The target is a site-specific integrase from an unclassified Flavobacterium, an enzyme family that cuts and rejoins DNA at defined sequences; the chain used here may be one domain of it. The binder is an 87-residue helical minibinder. Every structure and every ranking below is computed, and no binding has been measured.

Target sequence: MTNYLKKFQDYLQLERNYSSHTVLAYSKDLLFFQSHLAKHFEEDNLLNVNYNQIRSWIIFLSENEISNTSINRKIASLKAFYKYLLKSKQID

Starting binder sequence: MLTEEEVARIKREGAEFIERSGKDPSEALRKLREILERDPSARAFAFATLLSIAERTDDEGLAEEVGRMLAALAKEMPDEEFAYFLR

Predicted starting complex, target first:
Amino acid sequence: MTNYLKKFQDYLQLERNYSSHTVLAYSKDLLFFQSHLAKHFEEDNLLNVNYNQIRSWIIFLSENEISNTSINRKIASLKAFYKYLLKSKQID
Amino acid sequence: MLTEEEVARIKREGAEFIERSGKDPSEALRKLREILERDPSARAFAFATLLSIAERTDDEGLAEEVGRMLAALAKEMPDEEFAYFLR
Repeated sequence: MTNYLKKFQDYLQLERNYSSHTVLAYSKDLLFFQSHLAKHFEEDNLLNVNYNQIRSWIIFLSENEISNTSINRKIASLKAFYKYLLKSKQID
Repeated sequence: MLTEEEVARIKREGAEFIERSGKDPSEALRKLREILERDPSARAFAFATLLSIAERTDDEGLAEEVGRMLAALAKEMPDEEFAYFLR
């Protein structure tokens, strides 16, 4: 578990009052996304992600029989994570 | 090219669109499909509105349809539009 993911979990739990279940679900979504980046873009640092890689992720999910309800949650976790990174000035 | 302010306005318009549909996400989705069929340039408005619907619904059938539409629109959108709506 990378340091920025641990801090994101703390942020969700302590500042946003998300349930432990939701925090775990978001964390699993981000780890799955990280695996996609490593496999298809040779990148595993979530701070170095561009929007084309996120688009590739959404398309990949829709093409690989991932349920659309799961896709919606995965989009939500990405939005929450990158919004957090922007707010905490860890990315531009 | 859309600005950050224009994206914020489009997001507010999507939320208002849902309110005008009686806070019924199914009705909002049905009307949104009709708008997009008539006017393909409404894809930015559709994407923003679908994101708002996805955040507000627990209905699995509705969420399934929304996710399908989001993925299709994401495939078509220019990188700059996509980036602004995810920020």

The site is mostly helical. Target Y51, I54, I58, I59 and I75 offer greasy or aromatic surface; N52, N68, T69 and N72 offer polar groups; R55, K79 and K83 carry positive charge. In the starting model, the binder covers this surface mainly with helices 4 and 5 and the loop between them. F82 packs against target Y51, I54, R55 and I58, while D79 forms a salt bridge with target R55. The starting design is the first incumbent, and each candidate is built on the incumbent of its moment.

## Candidate 1: M77Y

M77 lies in the loop between helices 4 and 5, and this substitution swaps its flexible side chain for a bulky aromatic one. The candidate underperforms the incumbent in silico and is set aside. M77 uses its backbone to hydrogen-bond target R55, an interaction that does not need a particular side chain. With Y77 the model gives no reliable placement at the interface. The larger ring may crowd the loop, though this is only an inference.

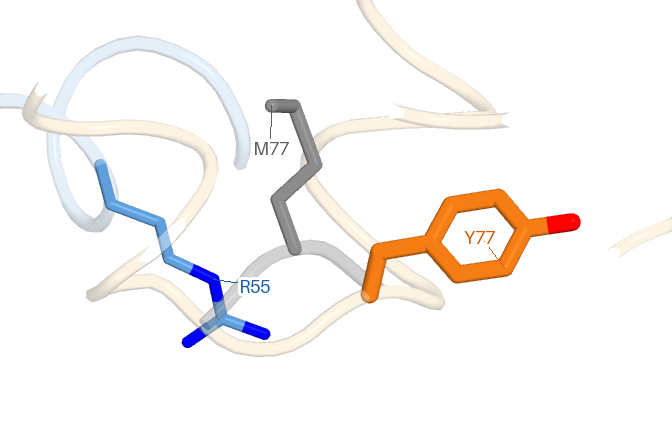
Close-up of M77Y beside target R55, with the old side chain in gray, the new one in orange and the target in blue. These views use one predicted model apiece and draw its polar contacts as dashes; the text follows the consensus of the predictions, so the two can differ.

## Candidate 2: F82W

On helix 5, one aromatic side chain replaces another. Predicted affinity is about level with the incumbent, which stays in place. W82 keeps all four of F82's packing partners: target Y51, I54, R55 and I58. Elsewhere, L51 now packs against target I75 and A74 against target I58, but these additions bring no clear predicted gain. The likely reading is that both rings satisfy the same greasy patch.

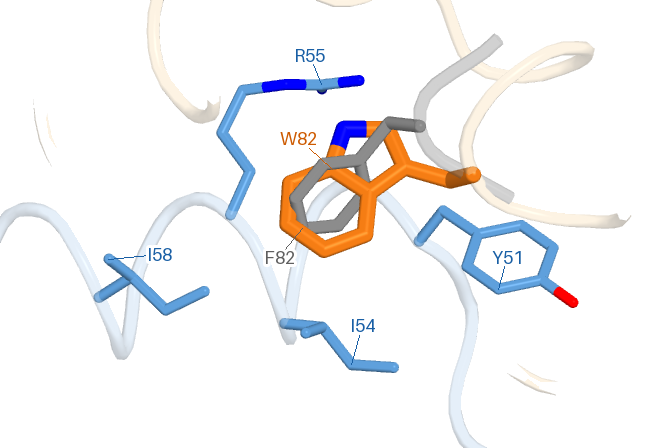
Close-up of F82W among target residues Y51, I54, R55 and I58.

## Candidate 3: M77R/D79K/R87Q

Three substitutions fall at the end of the binder: R77 in the loop, K79 at the start of helix 5 and Q87 at the C-terminus. Together they are predicted to impair binding by a large margin, so the incumbent remains. Before the change, D79 pairs with target R55, M77 offers that arginine a backbone hydrogen bond, and R87 only grazes target Y51 and L86. Afterwards none of the three has a dependable modelled position. Two new positive charges near a positive target residue probably repel it, but the separate contributions are unknown.

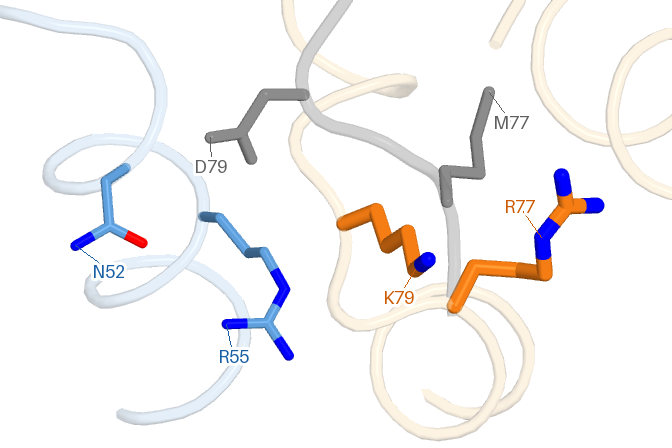
Close-up of M77R and D79K near target N52 and R55.

## Candidate 4: A74Y/A83D

Two small alanines change here, A74 on helix 4 to tyrosine and A83 on helix 5 to aspartate. The pair is expected to hurt, and the incumbent is kept. A74 hydrogen-bonds target R55 through its backbone, and A83 packs against target Y51. Neither contact can be read with confidence in the new model. A plausible reason is that both alanines sit close to the target, leaving little space for larger side chains; the trial cannot say which one matters more.

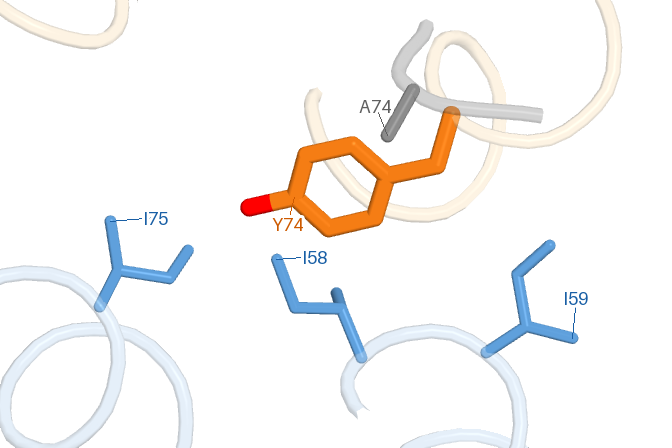
Close-up of A74Y near target I58, I59 and I75.

## Candidate 5: K75I/D79R/F82E

This candidate alters helix 4 once and helix 5 twice. Its predicted affinity falls far below the incumbent's, and it is dropped. In the incumbent, K75 packs against target I59, D79 pairs with target R55, and F82 covers the patch around target Y51, I54, R55 and I58. No trustworthy pose replaces these contacts. The triple change likely suffers from placing arginine opposite arginine and a charged glutamate against greasy surface, though the three effects are not separated.

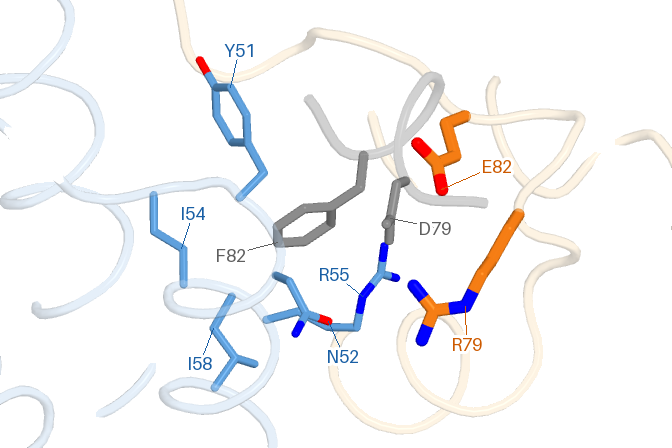
Close-up of F82E and D79R, with the variant laid onto the earlier design's pose, near target Y51, N52, I54, R55 and I58.

## Candidate 6: F82G

Here F82 loses its side chain altogether. The candidate ranks below the incumbent in silico and is not carried forward. Because this is the only change, the predicted loss belongs to this position. Glycine has nothing with which to cover target Y51, I54, R55 and I58, and the model no longer places the residue confidently. The simplest inference is that greasy contact area is lost, and glycine may also loosen the helix.

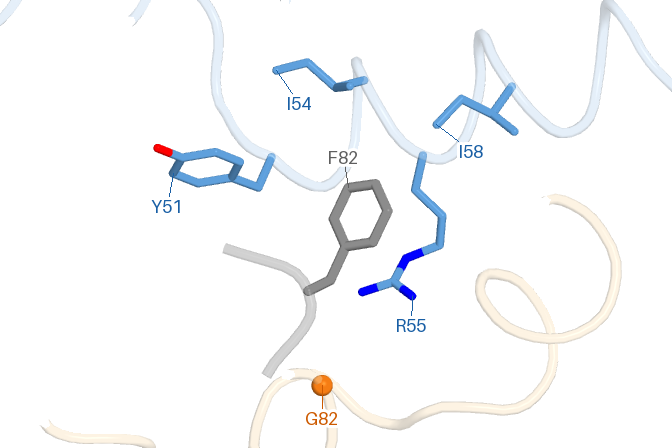
Close-up of F82G, with the variant laid onto the earlier design's pose, near target Y51, I54, R55 and I58.

## Candidate 7: F82L/L86F

Two greasy side chains on helix 5 trade identities: position 82 becomes leucine and position 86 phenylalanine. The pair is predicted to improve binding and becomes the new incumbent. L82 packs only on target R55, fewer partners than F82 had. L86 touched target Y51 and K79; F86 now packs on target I54 and K79. Perhaps the larger ring is better used at position 86, but the two substitutions were tested only together.

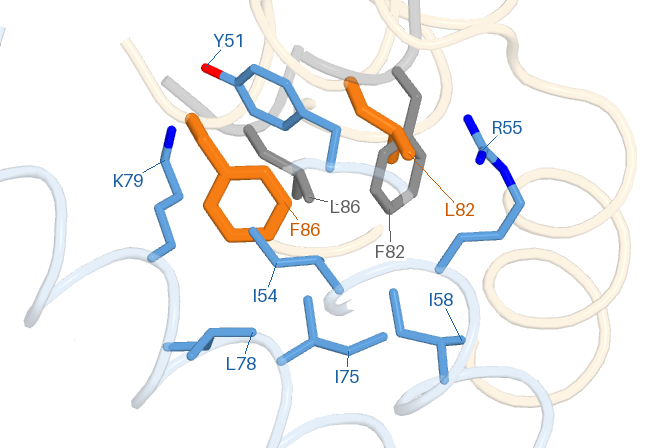
Close-up of L86F and F82L near target Y51, I54, R55, I58, I75, L78 and K79.

## Candidate 8: E55W/K75V

E55 on helix 3, which has no steady target contact, becomes tryptophan, and K75 on helix 4 becomes valine. Predicted affinity drops sharply, and the incumbent holds. K75 had packed against target I59; neither new side chain has a dependable pose. A large greasy tryptophan in place of a charged residue may disturb the binder itself, but the contacts do not settle the cause.

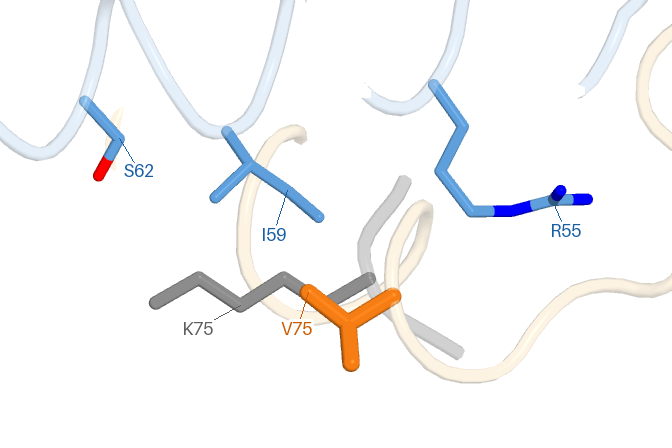
Close-up of K75V near target R55, I59 and S62.

## Candidate 9: L51I/L82Y/F86Y

One substitution reshapes a greasy side chain on helix 3, and two put tyrosines on helix 5. The combination underperforms badly in silico, so the incumbent is retained. L51 had only light contact with target I75 and K79, L82 packed on target R55, and F86 packed on target I54 and K79. None of these placements survives with confidence. The added hydroxyl groups may sit poorly near greasy surface, but no single change can be blamed.

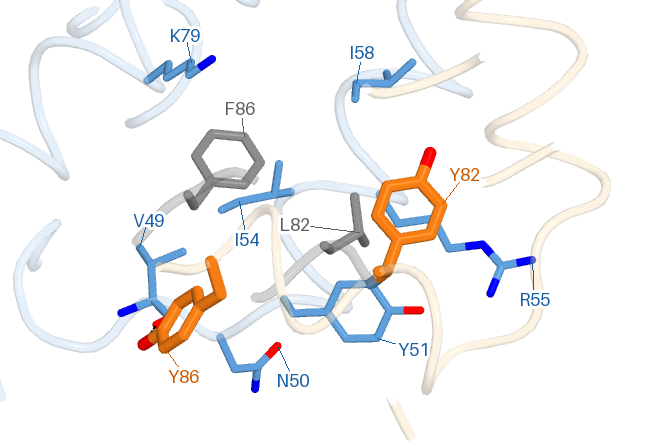
Close-up of F86Y and L82Y near target V49, N50, Y51, I54, R55, I58 and K79.

## Candidate 10: E64Q/M77A

On helix 4, E64 gives up its charge but keeps a similar size; in the loop, M77 is trimmed to alanine. Predicted binding is essentially unchanged, and the incumbent stays. Q64 packs on target N68, where E64 had made a backbone hydrogen bond. A77 keeps the backbone hydrogen bond to target R55, as expected of a contact that does not depend on the side chain. L51 also gains packing on target K79.

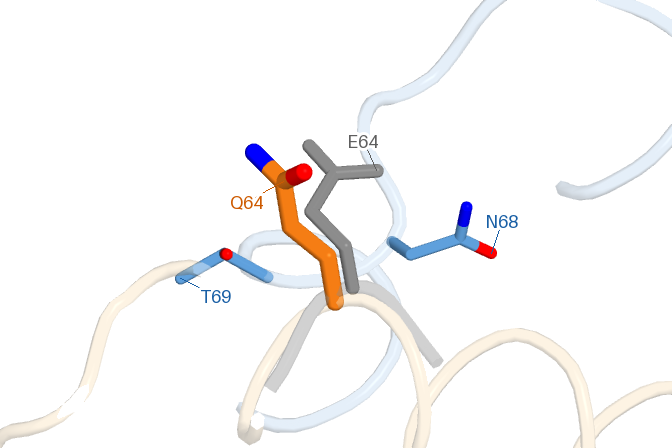
Close-up of E64Q near target N68 and T69.

## Candidate 11: A71V

A71 on helix 4 gains a slightly larger, branched greasy side chain. This single substitution outperforms the incumbent in silico and takes its place. A71 made only light contact with target I58 and S62, whereas V71 packs on target S62 and I71. The predicted gain is therefore specific to this position, and the extra greasy contact is its likeliest source.

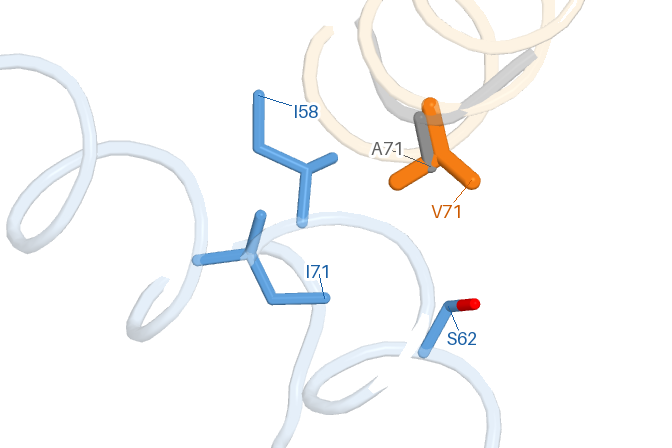
Close-up of A71V near target I58, S62 and I71.

## Candidate 12: G67L/D79S

G67 on helix 4 receives a bulky side chain, and D79 on helix 5 loses its charge. The candidate is predicted to bind far more weakly and is rejected. L67 gains packing on target S62, N68 and I71 but loses G67's backbone hydrogen bond to target N72. S79 bonds target N52 instead of pairing with target R55. E60 gains hydrogen bonds to target N68 and T69, while E64 loses its bonds to target N68 and L51 its packing on target I75. New contacts evidently do not offset the losses, among which the missing salt bridge is a reasonable suspect.

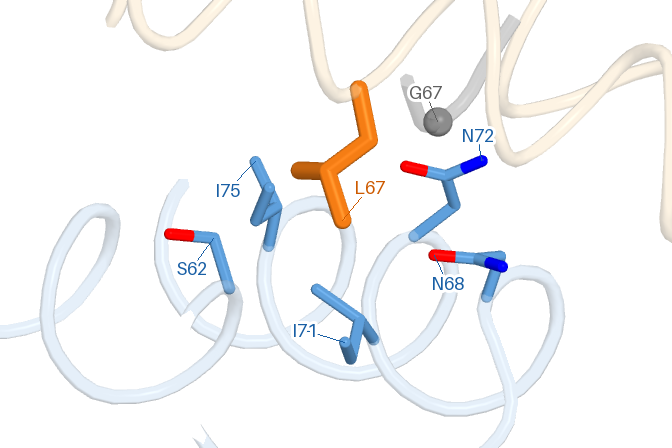
Close-up of G67L near target S62, N68, I71, N72 and I75.

## Candidate 13: A63S/F85V

A63 on helix 4 takes on a small hydroxyl, and F85 on helix 5 shrinks to valine. The pair is expected to help and becomes the incumbent. S63 keeps the backbone hydrogen bond to target N72 but loses packing on target T69. V85 packs on target K79, which F85 only brushed, while F86 no longer packs on target Y51. The contact changes are mixed, so they do not clearly explain the predicted gain or show which substitution supplies it.

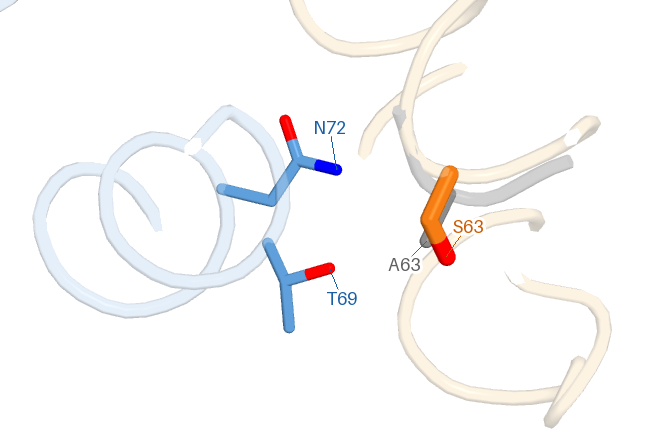
Close-up of A63S near target T69 and N72.

## Candidate 14: F86Y/R87D

The end of the binder changes twice: F86 gains a hydroxyl, and R87 swaps positive charge for negative. Predicted affinity falls steeply, leaving the incumbent in place. Y86 still packs on target I54, L78 and K79 and adds target Y51, while D87 touches its surroundings as lightly as R87 did. The listed contacts therefore do not explain the result. A polar group added to a largely greasy contact is one possible cost.

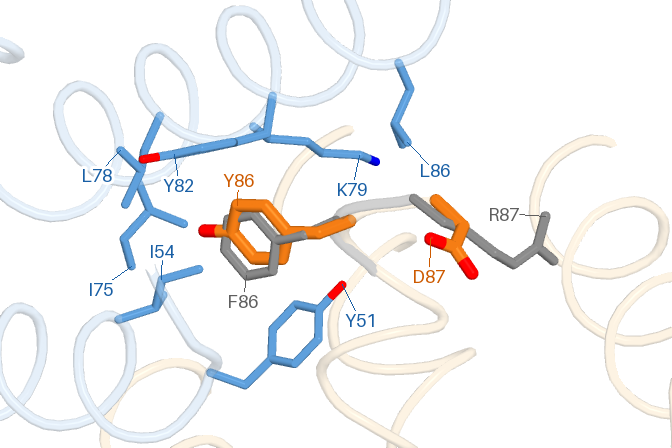
Close-up of F86Y and R87D near target Y51, I54, I75, L78, K79, Y82 and L86.

## Candidate 15: L2P/L62V/A72E

These three substitutions, in the N-terminal loop and at two places on helix 4, involve residues with no steady target contact before or after. Even so, the candidate is predicted to bind better and is adopted as the incumbent. M1 now packs on target Y51 and V66 on target N72, while K11 comes near target K83, a pairing of like charges that should not help. The effect is probably indirect, through the binder's own shape, and cannot be assigned to one substitution.

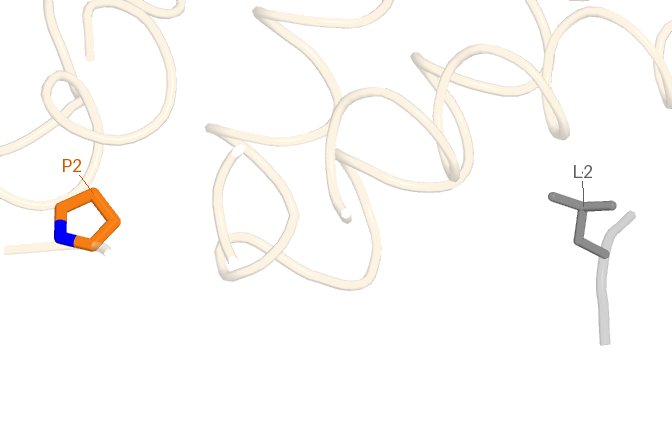
Close-up of L2P, with the old binder laid onto the new pose and no target residue close enough to draw.

## Candidate 16: L70N/K75V

Both changes are on helix 4: L70 becomes polar, and K75 becomes short and greasy. Together they are expected to hurt, and the incumbent remains. N70 loses L70's packing on target I75, whereas V75 still packs on target I59 as K75 did. S63 gains packing on target T69. The lost greasy contact at position 70 is the more visible cost, though K75V may contribute.

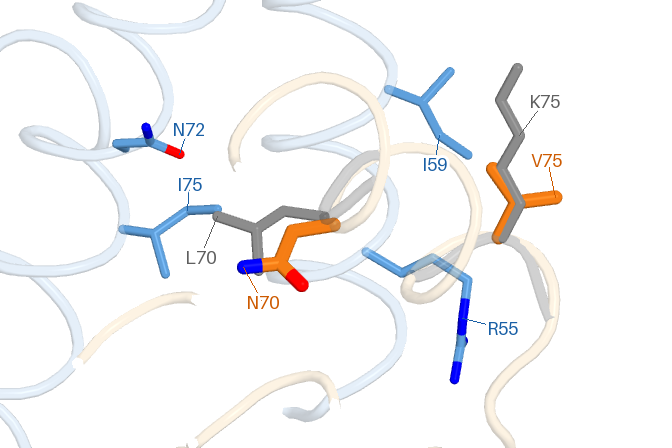
Close-up of K75V and L70N near target R55, I59, N72 and I75.

## Candidate 17: L51Q/P78A

L51 on helix 3 turns polar, and P78 in the loop before helix 5 becomes alanine. The candidate trails the incumbent in silico and is discarded. Q51 exchanges packing on target I75 for a hydrogen bond to target K79. A78 touches target R55 only lightly, just as P78 did, and E64 gains a hydrogen bond to target T69. The new polar contacts seem not to repay the greasy one, though losing the proline may also matter.

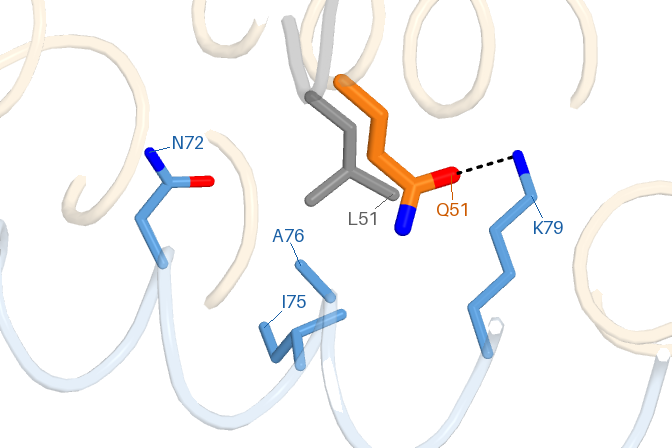
Close-up of L51Q near target N72, I75, A76 and K79.

## Candidate 18: F47M/E64L/L82D

The substitutions span helices 3, 4 and 5. Predicted binding is much weaker, and the incumbent is unchanged. It had F47 packing on target I75, E64 hydrogen-bonding target N68 through both backbone and side chain, and L82 packing on target Y51 and R55. The new model places none of the replacements reliably. Losing polar character at 64 and greasy character at 82 both run against the local chemistry, but their shares cannot be divided.

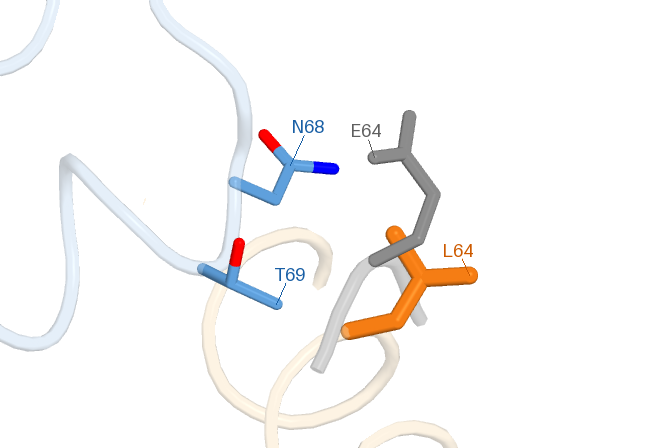
Close-up of E64L near target N68 and T69.

## The final design

The best design is the incumbent set by L2P/L62V/A72E, which also carries F82L, L86F, A71V, A63S and F85V. It is predicted to bind far better than the starting design, with a confidently modelled interface.

Final binder sequence: MPTEEEVARIKREGAEFIERSGKDPSEALRKLREILERDPSARAFAFATLLSIAERTDDEGVSEEVGRMLVELAKEMPDEELAYVFR

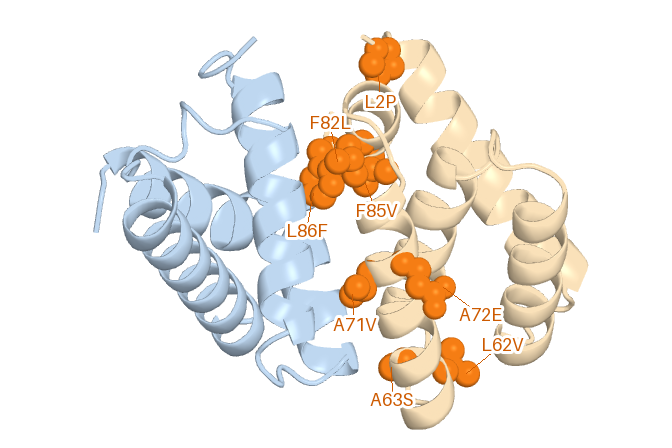
The whole final complex, with the target in pale blue, the binder in pale orange and the side chains that differ from the start as orange spheres.

## What this target wants from a binder

The predictions favor a greasy face on helices 3 to 5, framed by a few polar contacts. Position 82 accepts phenylalanine, tryptophan or leucine; glycine alone is predicted to weaken binding, and glutamate, aspartate and tyrosine appear only in poor combinations. Phenylalanine suits position 86, while both candidates with tyrosine there fall far behind. Valine at 71 is the clearest single gain. Leucine at 51 and 70, packing on target I75, looks worth keeping, though its replacements were never tested alone.

Near target R55, a negative charge at 79 is favored: lysine, arginine and serine all occur in much weaker candidates, always with other changes. Position 77 mainly supplies a backbone contact; alanine is tolerated in a pair, but tyrosine alone is not favored. Position 64 should stay polar, since glutamine roughly holds level and leucine appears in a poor triple. Small residues seem prudent at 67, 74 and 83, with the same caution about combined changes. Above all, avoid adding positive charge beside target R55, putting charge into the greasy patch, or counting new contacts as gains without asking what they replace.